# Nanobody variants against a PadR family transcriptional regulator

Target, a PadR family transcriptional regulator: MSVRSQLLKGVLDGCVLSIIEKETVYGYELSKKLQEAGLDDVSEGTIYPVLLRLQKNGYIRGDMRPSESGPNRKYYSLTDEGRAALNELAVEWERIAEPVTSLMKRGNKND

Starting nanobody (both chains are numbered sequentially, not by an antibody scheme): EVQLVESGGGVVQPGRSLRLSCAASGFTFSDYDMHWVRQAPGKGLEWIGNIDVVGTTDYNPSLKSLVTISRDDSTNTLYLQMNSLRAEDTAIYYCARALDDDQVSYSRDSGGSWGKGTLVTVSS

Predicted starting complex, target first:
């Protein structure tokens, strides 16, 4: 596991839930939206375990939907529990993000 | 190694019921959505339905009233119950482990895991 992957492990669930809240997506679309947000090295091997965990915790649900020319795809949407979990995670992230950034600064420390 | 072994096929009269089984090994069965797919003679692959990791099922609308999919994670076994069988249900029936984002490859060479199939013949 890379250092970036270790750092993301605590927050990636929230990133995935946030994308799913905005629109119903399937796994490829999710990967694309993470890349557009600047998390362009998050692999499929990282994303699918997150989706599995969120499903088993009851935070997202999957529905099979027809495709025009290919197999049906599993699209994800938030449950009520998932929306509550996202709101709680977002609040906690807001509380810690600025202090963590301040403590980890490397280029401007003048102490 | 991932292995899926279907069983329970055979010759059955129209109107009868049949239960197919799929024994899974080589992976954590409870972590994967599982699918049933069939292929009638001279036809393409037809998706029957799936059951996800939390037990929710989705079915091909044309087959929904005739089939029930279930799973037993303690025995790593997937089931297909078929009722009121008709001649057009004659096919090779496959179980398949979900692919990443499209859940099931309808091609044998797409990287999904498929069983060898079990033949069901509905004949008077």
């Amino acid at each position: 596991m890379s250092v970036r992957s270790q750092l993301l492990k605590g927050v990636l669930d929230g990133c995935v839930l946030s994308i799913i809240e905005k629109e119903t997506v399937y796994g490829y679309e999710l990967s694309k939206k993470l890349q557009e947000a600047g998390l362009d090295d998050v692999s499929e091997g990282t994303i699918y375990p997150v989706l599995l965990r969120l499903q088993k915790n009851g935070y997202i649900r999957g529905d099979m939907r027809p495709s025009e020319s290919g197999p049906n795809r599993k699209y994800y949407s938030l449950t009520d529990e998932g929306r509550a979990a996202l709101n709680e995670l977002a609040v906690e992230w807001e509380r810690i993000a600025e202090p963590v950034t301040s403590l980890m600064k490397r280029g401007n420390k003048n102490d | 190694e991932v292995q899926l072994v279907e069983s329970g096929g055979g010759v059955v009269q129209p109107g009868r019921s049949l239960r197919l089984s799929c024994a899974a090994s080589g992976f954590t069965f409870s972590d994967y959505d599982m699918h049933w797919v069939r292929q009638a003679p001279g036809k393409g692959l037809e998706w029957i339905g799936n059951i996800d990791v939390v037990g929710t099922t989705d079915y091909n609308p044309s087959l929904k009233s005739l089939v029930t999919i279930s799973r037993d994670d303690s025995t790593n076994t997937l089931y297909l119950q078929m009722n009121s069988l008709r001649a057009e249900d004659t096919a090779i029936y496959y179980c398949a482990r979900a692919l990443d984002d499209d859940q099931v490859s309808y091609s044998r060479d797409s990287g999904g895991s498929w069983g060898k199939g079990t033949l069901v013949t509905v004949s008077s």

All structures and binding changes described here are computational predictions, not experimental observations.

## 1. D58F

What happens when D58F replaces an aspartate in the binder's CDR2 with phenylalanine?

Result: The variant ranks better than the starting design. Binder Asp58 lies against target Met64 and hydrogen-bonds to its backbone, but sits near the negative charge of target Asp63. Phe58 gives up that bond and covers target Gly62, Asp63 and Met64, so the gain probably reflects less repulsion and broader packing on this strand. This variant becomes the template, the best design so far, on which further edits are made and judged.

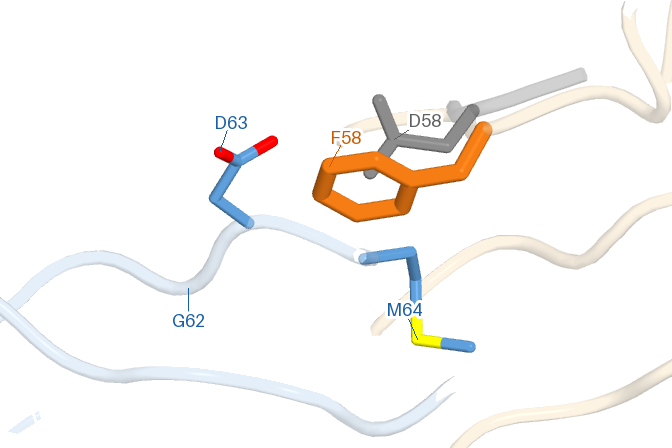
D58F beside target Gly62, Asp63 and Met64, with the old side chain gray, the new one orange and target residues blue. Each close-up shows one of several predicted models, with close polar atoms joined by dashes; only those that persist from model to model count as bonds in the text.

## 2. V53G

How does the template respond to V53G, which removes a CDR2 side chain?

Result: A large loss is predicted. Binder Val53 rests on Leu52, Gln55 and Lys56 of a target helix, whereas the glycine variant cannot be placed reliably on the target. Glycine presumably leaves that surface uncovered and may loosen the loop. Val53 stays.

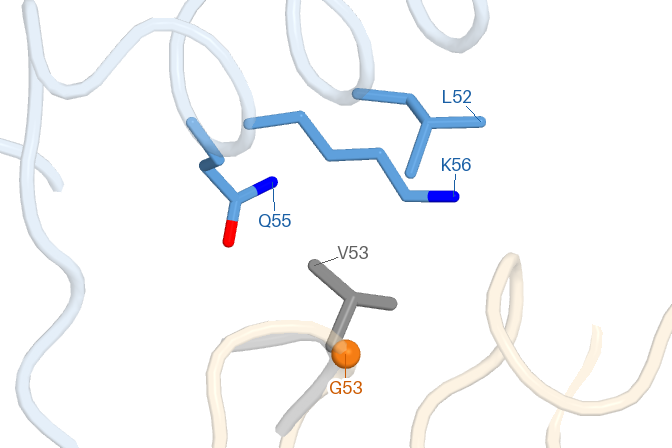
V53G laid onto the earlier design's pose, with target Leu52, Gln55 and Lys56.

## 3. D31R

D31R reverses a charge in the binder's CDR1. How does it rank?

Result: It ranks far lower than the template. Binder Asp31 contacts target Leu52 and forms a salt bridge with target Lys56. With arginine, no dependable binding arrangement emerges. A long, positive side chain plausibly crowds the site and repels the lysine, and the edit is dropped.

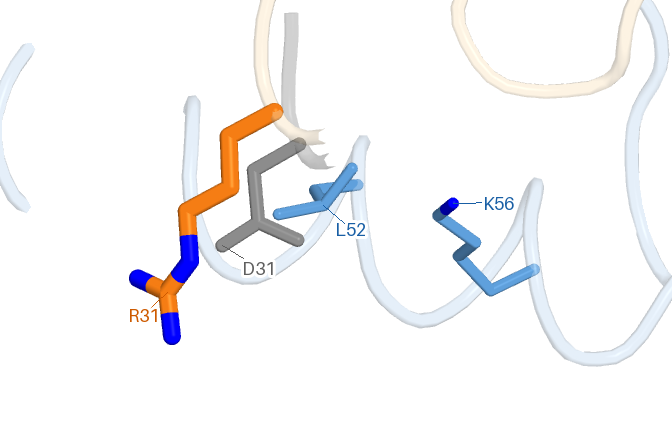
D31R with target Leu52 and Lys56.

## 4. D33E

What follows from D33E, which lengthens an acidic CDR1 side chain by one carbon?

Result: The edit is predicted to destabilize the complex greatly. Binder Asp33 makes a salt bridge with target Lys74, and with glutamate the binder's placement becomes uncertain. Because the charge is unchanged, the likely problem is reach or geometry. The template keeps Asp33.

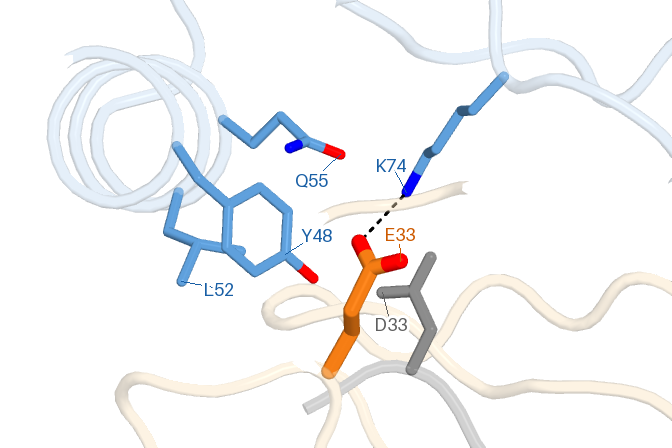
D33E with target Tyr48, Leu52, Gln55 and Lys74.

## 5. Y106F

Y106F takes the hydroxyl off a tyrosine in the binder's CDR3. What is the effect?

Result: The ranking is about the same. Binder Tyr106 leans on Pro71 in a target loop, while Phe106 has no consistent contact with the target. This suggests that the proline contact contributes little. The template retains tyrosine.

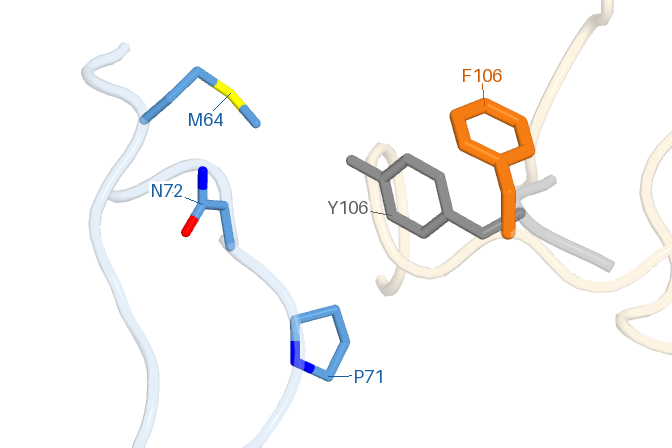
Y106F with target Met64, Pro71 and Asn72.

## 6. D33L

How does D33L, which puts a nonpolar side chain into CDR1, compare with the template?

Result: The variant is predicted to bind far more weakly. Leucine resembles aspartate in shape but cannot reproduce the salt bridge from binder Asp33 to target Lys74, and the modelled complex is unreliable. Together with D33E, this implies a need for both negative charge and short reach. Asp33 remains.

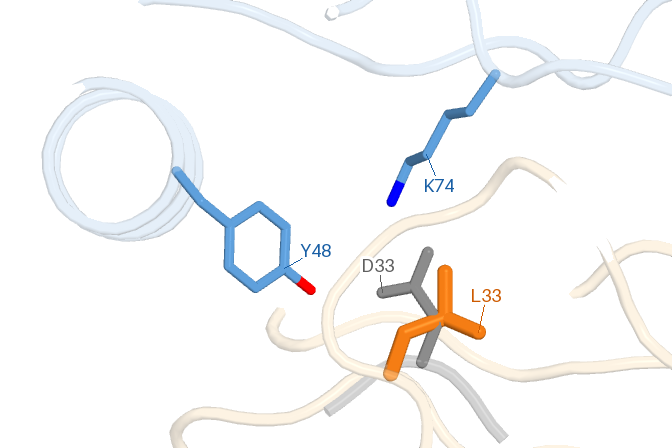
D33L with target Tyr48 and Lys74.

## 7. Y106W

What does Y106W do by enlarging an aromatic side chain in CDR3?

Result: This variant ranks worse and is set aside. Binder Trp106 keeps the tyrosine's contact with target Pro71 and also reaches target Gly70. Elsewhere, new hydrogen bonds form to target Tyr48, Gln55 and Lys56, while binder Asp31 loses its packing against target Leu52. These mostly added contacts do not readily explain the loss.

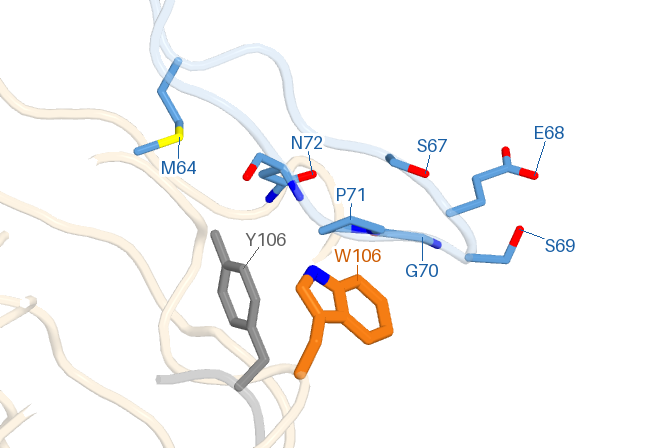
Y106W with target Met64 and the stretch from Ser67 to Asn72.

## 8. D31F

Where does D31F, an exchange of acid for aromatic ring in CDR1, place the design?

Result: It ranks far worse. Phenylalanine might in principle suit target Leu52, which binder Asp31 touches, but it cannot take over the salt bridge to target Lys56, and the variant has no convincing fit to the target. As with arginine, bulk may be the obstacle. The template is unchanged.

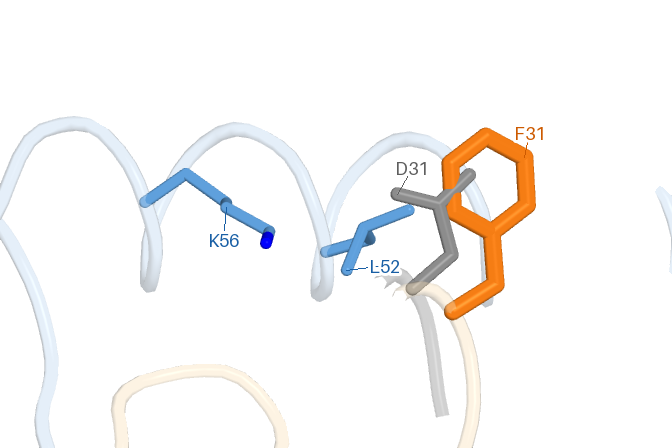
D31F with target Leu52 and Lys56.

## 9. S30D

S30D adds a negative charge to the binder's CDR1. How does the prediction respond?

Result: Predicted binding is essentially unchanged. Binder Ser30 hydrogen-bonds through its backbone to target Lys56, and Asp30 keeps that bond while adding a salt bridge. The lysine already pairs with binder Asp31, so another acid may offer little. Ser30 is retained.

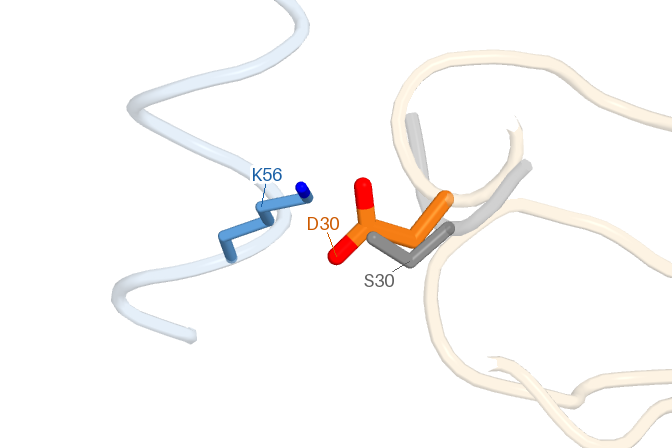
S30D with target Lys56.

## 10. N50Y

What comes of N50Y, which swaps a small CDR2 amide for tyrosine?

Result: The variant ranks lower. Binder Asn50 only grazes target Met64, whereas Tyr50 presses against both Met64 and Lys74 of the target. The added contact does not account for a loss, though the ring might disturb the lysine's pairing with nearby binder aspartates. Asn50 stays.

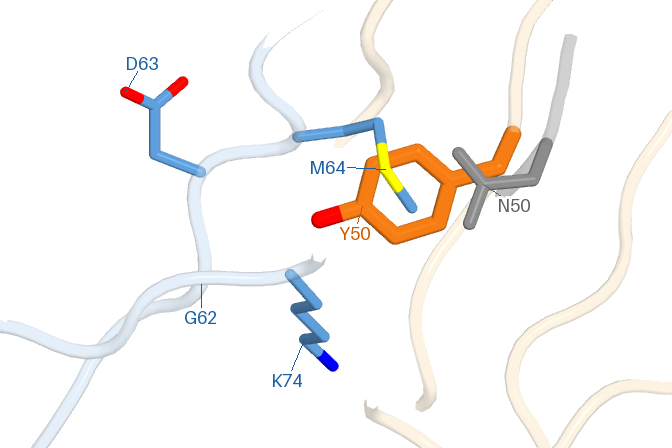
N50Y with target Gly62, Asp63, Met64 and Lys74.

## 11. V53I

How does the design fare when V53I adds one carbon to a branched CDR2 side chain?

Result: It is predicted to bind more weakly. Binder Ile53 meets target Leu52, Gln55 and Lys56 just as valine does, but the backbone hydrogen bond from binder Ser30 to target Lys56 disappears. Since glycine also ranks lower, the space appears to be sized for valine, which the template keeps.

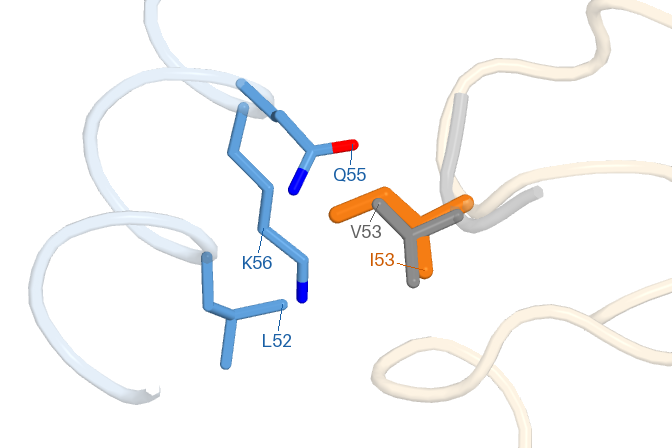
V53I with target Leu52, Gln55 and Lys56.

## 12. F58Q

F58Q exchanges a CDR2 ring for a flexible amide. What is the outcome?

Result: The edit brings a predicted loss. Binder Phe58 lies across target Gly62, Asp63 and Met64. Gln58 still contacts the latter two and hydrogen-bonds to the target backbone at Gly62 and Met64. However, the binder shifts, and its Asp52 loses a salt bridge with target Lys74, a cost the new bonds apparently do not repay. Phe58 remains.

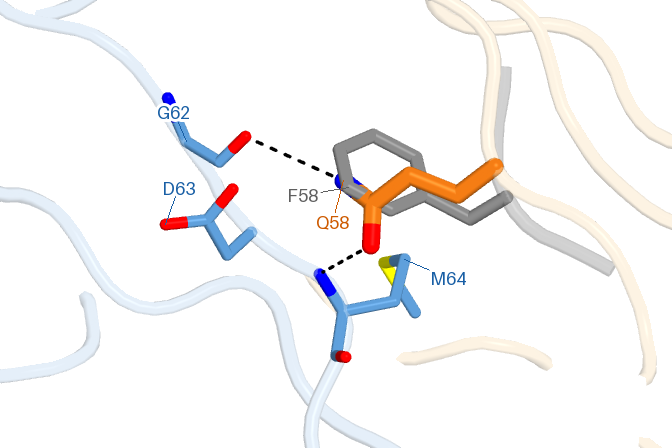
F58Q with target Gly62, Asp63 and Met64.

## 13. D100F

What is the effect of D100F, which replaces a CDR3 acid with an aromatic ring?

Result: The edit is predicted to stabilize the complex. In the template, binder Asp100 touches and hydrogen-bonds to target Tyr76. Phe100 instead settles against Tyr48 on a target helix, where burying aromatic surface probably yields more than the polar contact it replaces. D100F joins D58F in the template.

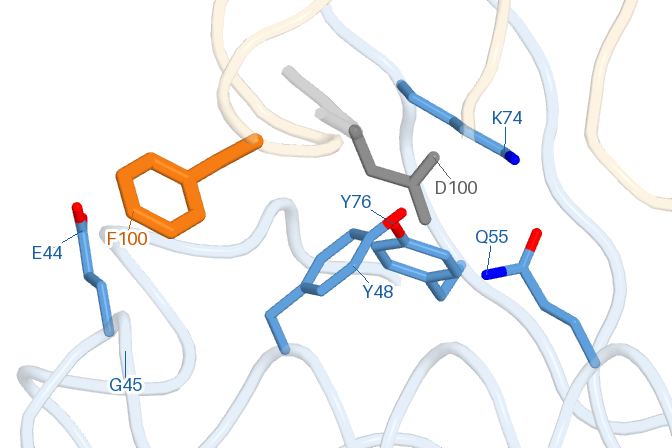
D100F with target residues including Glu44, Tyr48 and Tyr76.

## 14. D102G

D102G strips a side chain from the binder's CDR3. How does this variant compare?

Result: It ranks higher. Binder Asp102 merely brushes target Arg73, and Gly102 makes similarly faint contact with target Met64 and Lys74. The new packing appears elsewhere: binder Tyr32 meets target Tyr48, binder Val54 meets target Lys56, and binder Phe100 reaches target Glu44. Glycine's small size and backbone freedom may let the loops seat more closely. D102G is carried forward in the template.

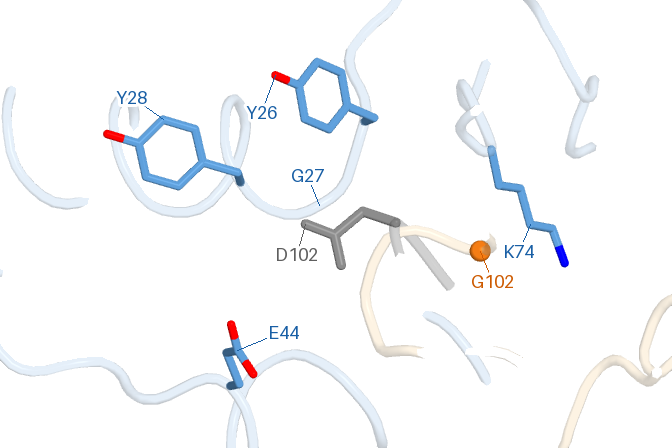
D102G with target Tyr26, Gly27, Tyr28, Glu44 and Lys74.

## 15. F100I

What happens when F100I trades one hydrophobic CDR3 side chain for another?

Result: The predicted loss is large. Binder Phe100 spans target Gly27, Glu44, Ile47 and Tyr48, of which Ile100 reaches only Glu44 and Tyr48. Binder Tyr32, Val54 and Asp101 also lose their packing against target Tyr48, Lys56 and Tyr26, respectively. The broad, flat ring seems to support the surrounding interface in a way that hydrophobicity alone cannot. Phe100 stays.

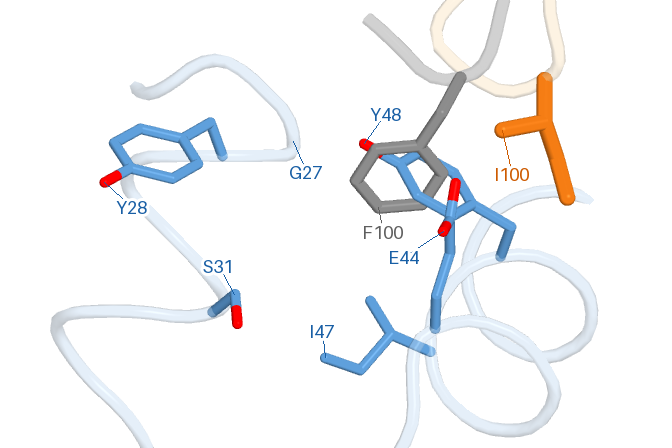
F100I with target residues including Gly27, Glu44, Ile47 and Tyr48.

## 16. D31Q

How does D31Q, which puts a neutral amide in place of a CDR1 acid, affect the ranking?

Result: The variant ranks about level with the template. Like Asp31, binder Gln31 contacts target Leu52 and hydrogen-bonds through its backbone to target Tyr48, but it lacks the salt bridge to target Lys56. That bridge therefore looks dispensable, and the losses with arginine and phenylalanine may owe more to their size or chemistry. Asp31 is kept.

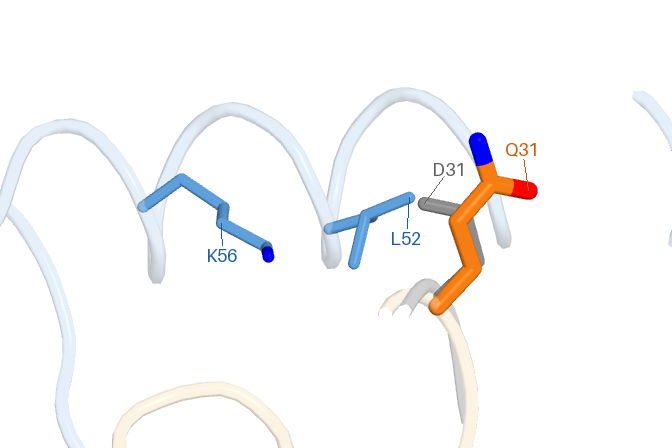
D31Q with target Leu52 and Lys56.

## 17. D52W

D52W introduces tryptophan into the binder's CDR2. What does the prediction show?

Result: The variant ranks far lower. Binder Asp52 forms a salt bridge with target Lys74, and with tryptophan there is no trustworthy model of the bound state. Lost charge, added bulk or both could be responsible, as this edit does not separate them. The template retains Asp52.

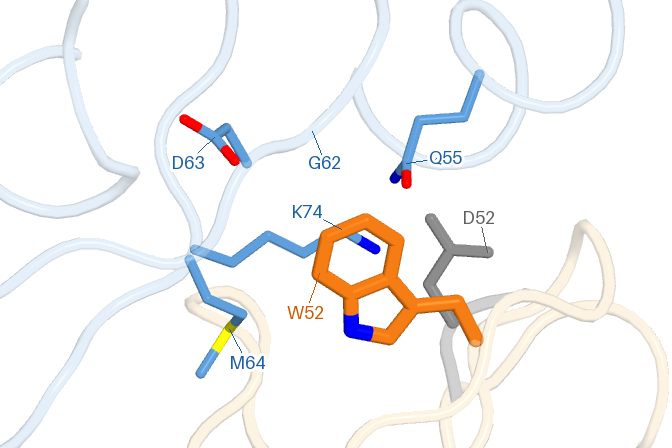
D52W with target Gln55, Gly62, Asp63, Met64 and Lys74.

## 18. F58H

What does F58H do by substituting a smaller, polar ring in CDR2?

Result: There is no clear predicted gain or loss. Binder His58 preserves the phenylalanine's packing against target Asp63 and Met64, and adds hydrogen bonds to Asp63 and the Met64 backbone. A compact ring appears to serve here whether polar or not. Phe58 stays in the template.

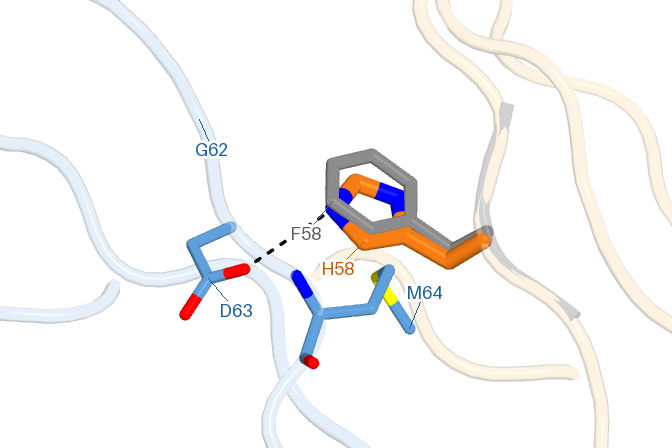
F58H with target Gly62, Asp63 and Met64.

## 19. F58Y

F58Y adds a hydroxyl to the same CDR2 ring. How does it rank?

Result: It ranks worse, so Phe58 is retained. Binder Tyr58 still rests on target Asp63 and Met64 and gains a hydrogen bond to the backbone of target Gly62, while binder Asp101 gains a salt bridge with target Arg73. The contacts leave the loss unexplained, although fitting the hydroxyl or stripping water from it may carry a cost.

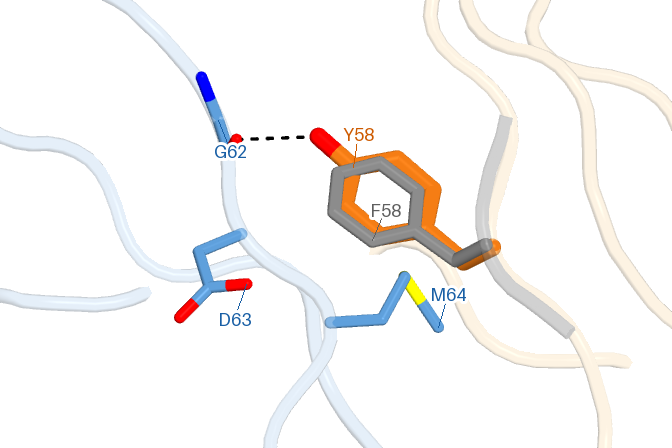
F58Y with target Gly62, Asp63 and Met64.

## The overall best design

The best design combines D58F, D100F and D102G. It ranks far better than the starting nanobody, and its interface is predicted with confidence.

Final sequence: EVQLVESGGGVVQPGRSLRLSCAASGFTFSDYDMHWVRQAPGKGLEWIGNIDVVGTTFYNPSLKSLVTISRDDSTNTLYLQMNSLRAEDTAIYYCARALFDGQVSYSRDSGGSWGKGTLVTVSS

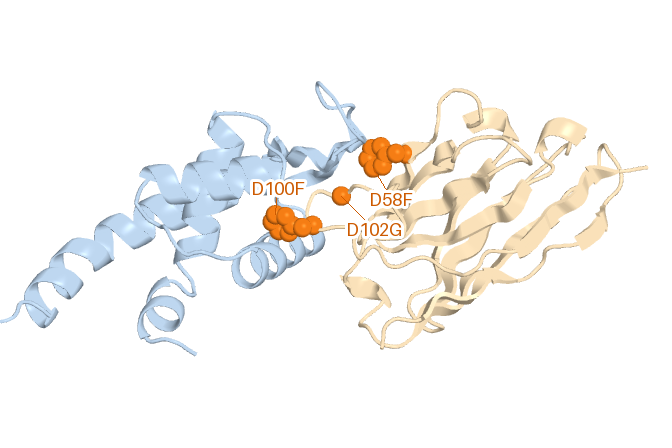
The whole final complex, with the target pale blue, the binder pale orange and side chains that differ from the start as orange spheres.

## What this target wants from a binder

The predictions favor aromatic rings at two sites. Binder Phe100 covers the helical surface around target Ile47 and Tyr48, where aspartate ranks lower and isoleucine far lower. At binder position 58, phenylalanine or histidine suits the target strand at Asp63 and Met64 better than aspartate, glutamine or tyrosine does.

They also favor short acids at binder positions 33 and 52 to pair with target Lys74, and valine at binder position 53 against target Leu52 and Gln55. Glycine is preferred to aspartate at binder position 102, perhaps because it helps other residues pack. The binder has some latitude at position 30 (serine or aspartate), position 31 (aspartate or glutamine) and position 106 (tyrosine or phenylalanine).

On the binder, the predictions argue against lengthening or neutralizing Asp33, resizing Val53, and placing arginine or phenylalanine at position 31, tyrosine at 50, or tryptophan at 52 or 106. Extra hydrogen bonds and salt bridges often bring no predicted gain on this target, where a side chain's size and shape appear to matter at least as much as the bonds it can make.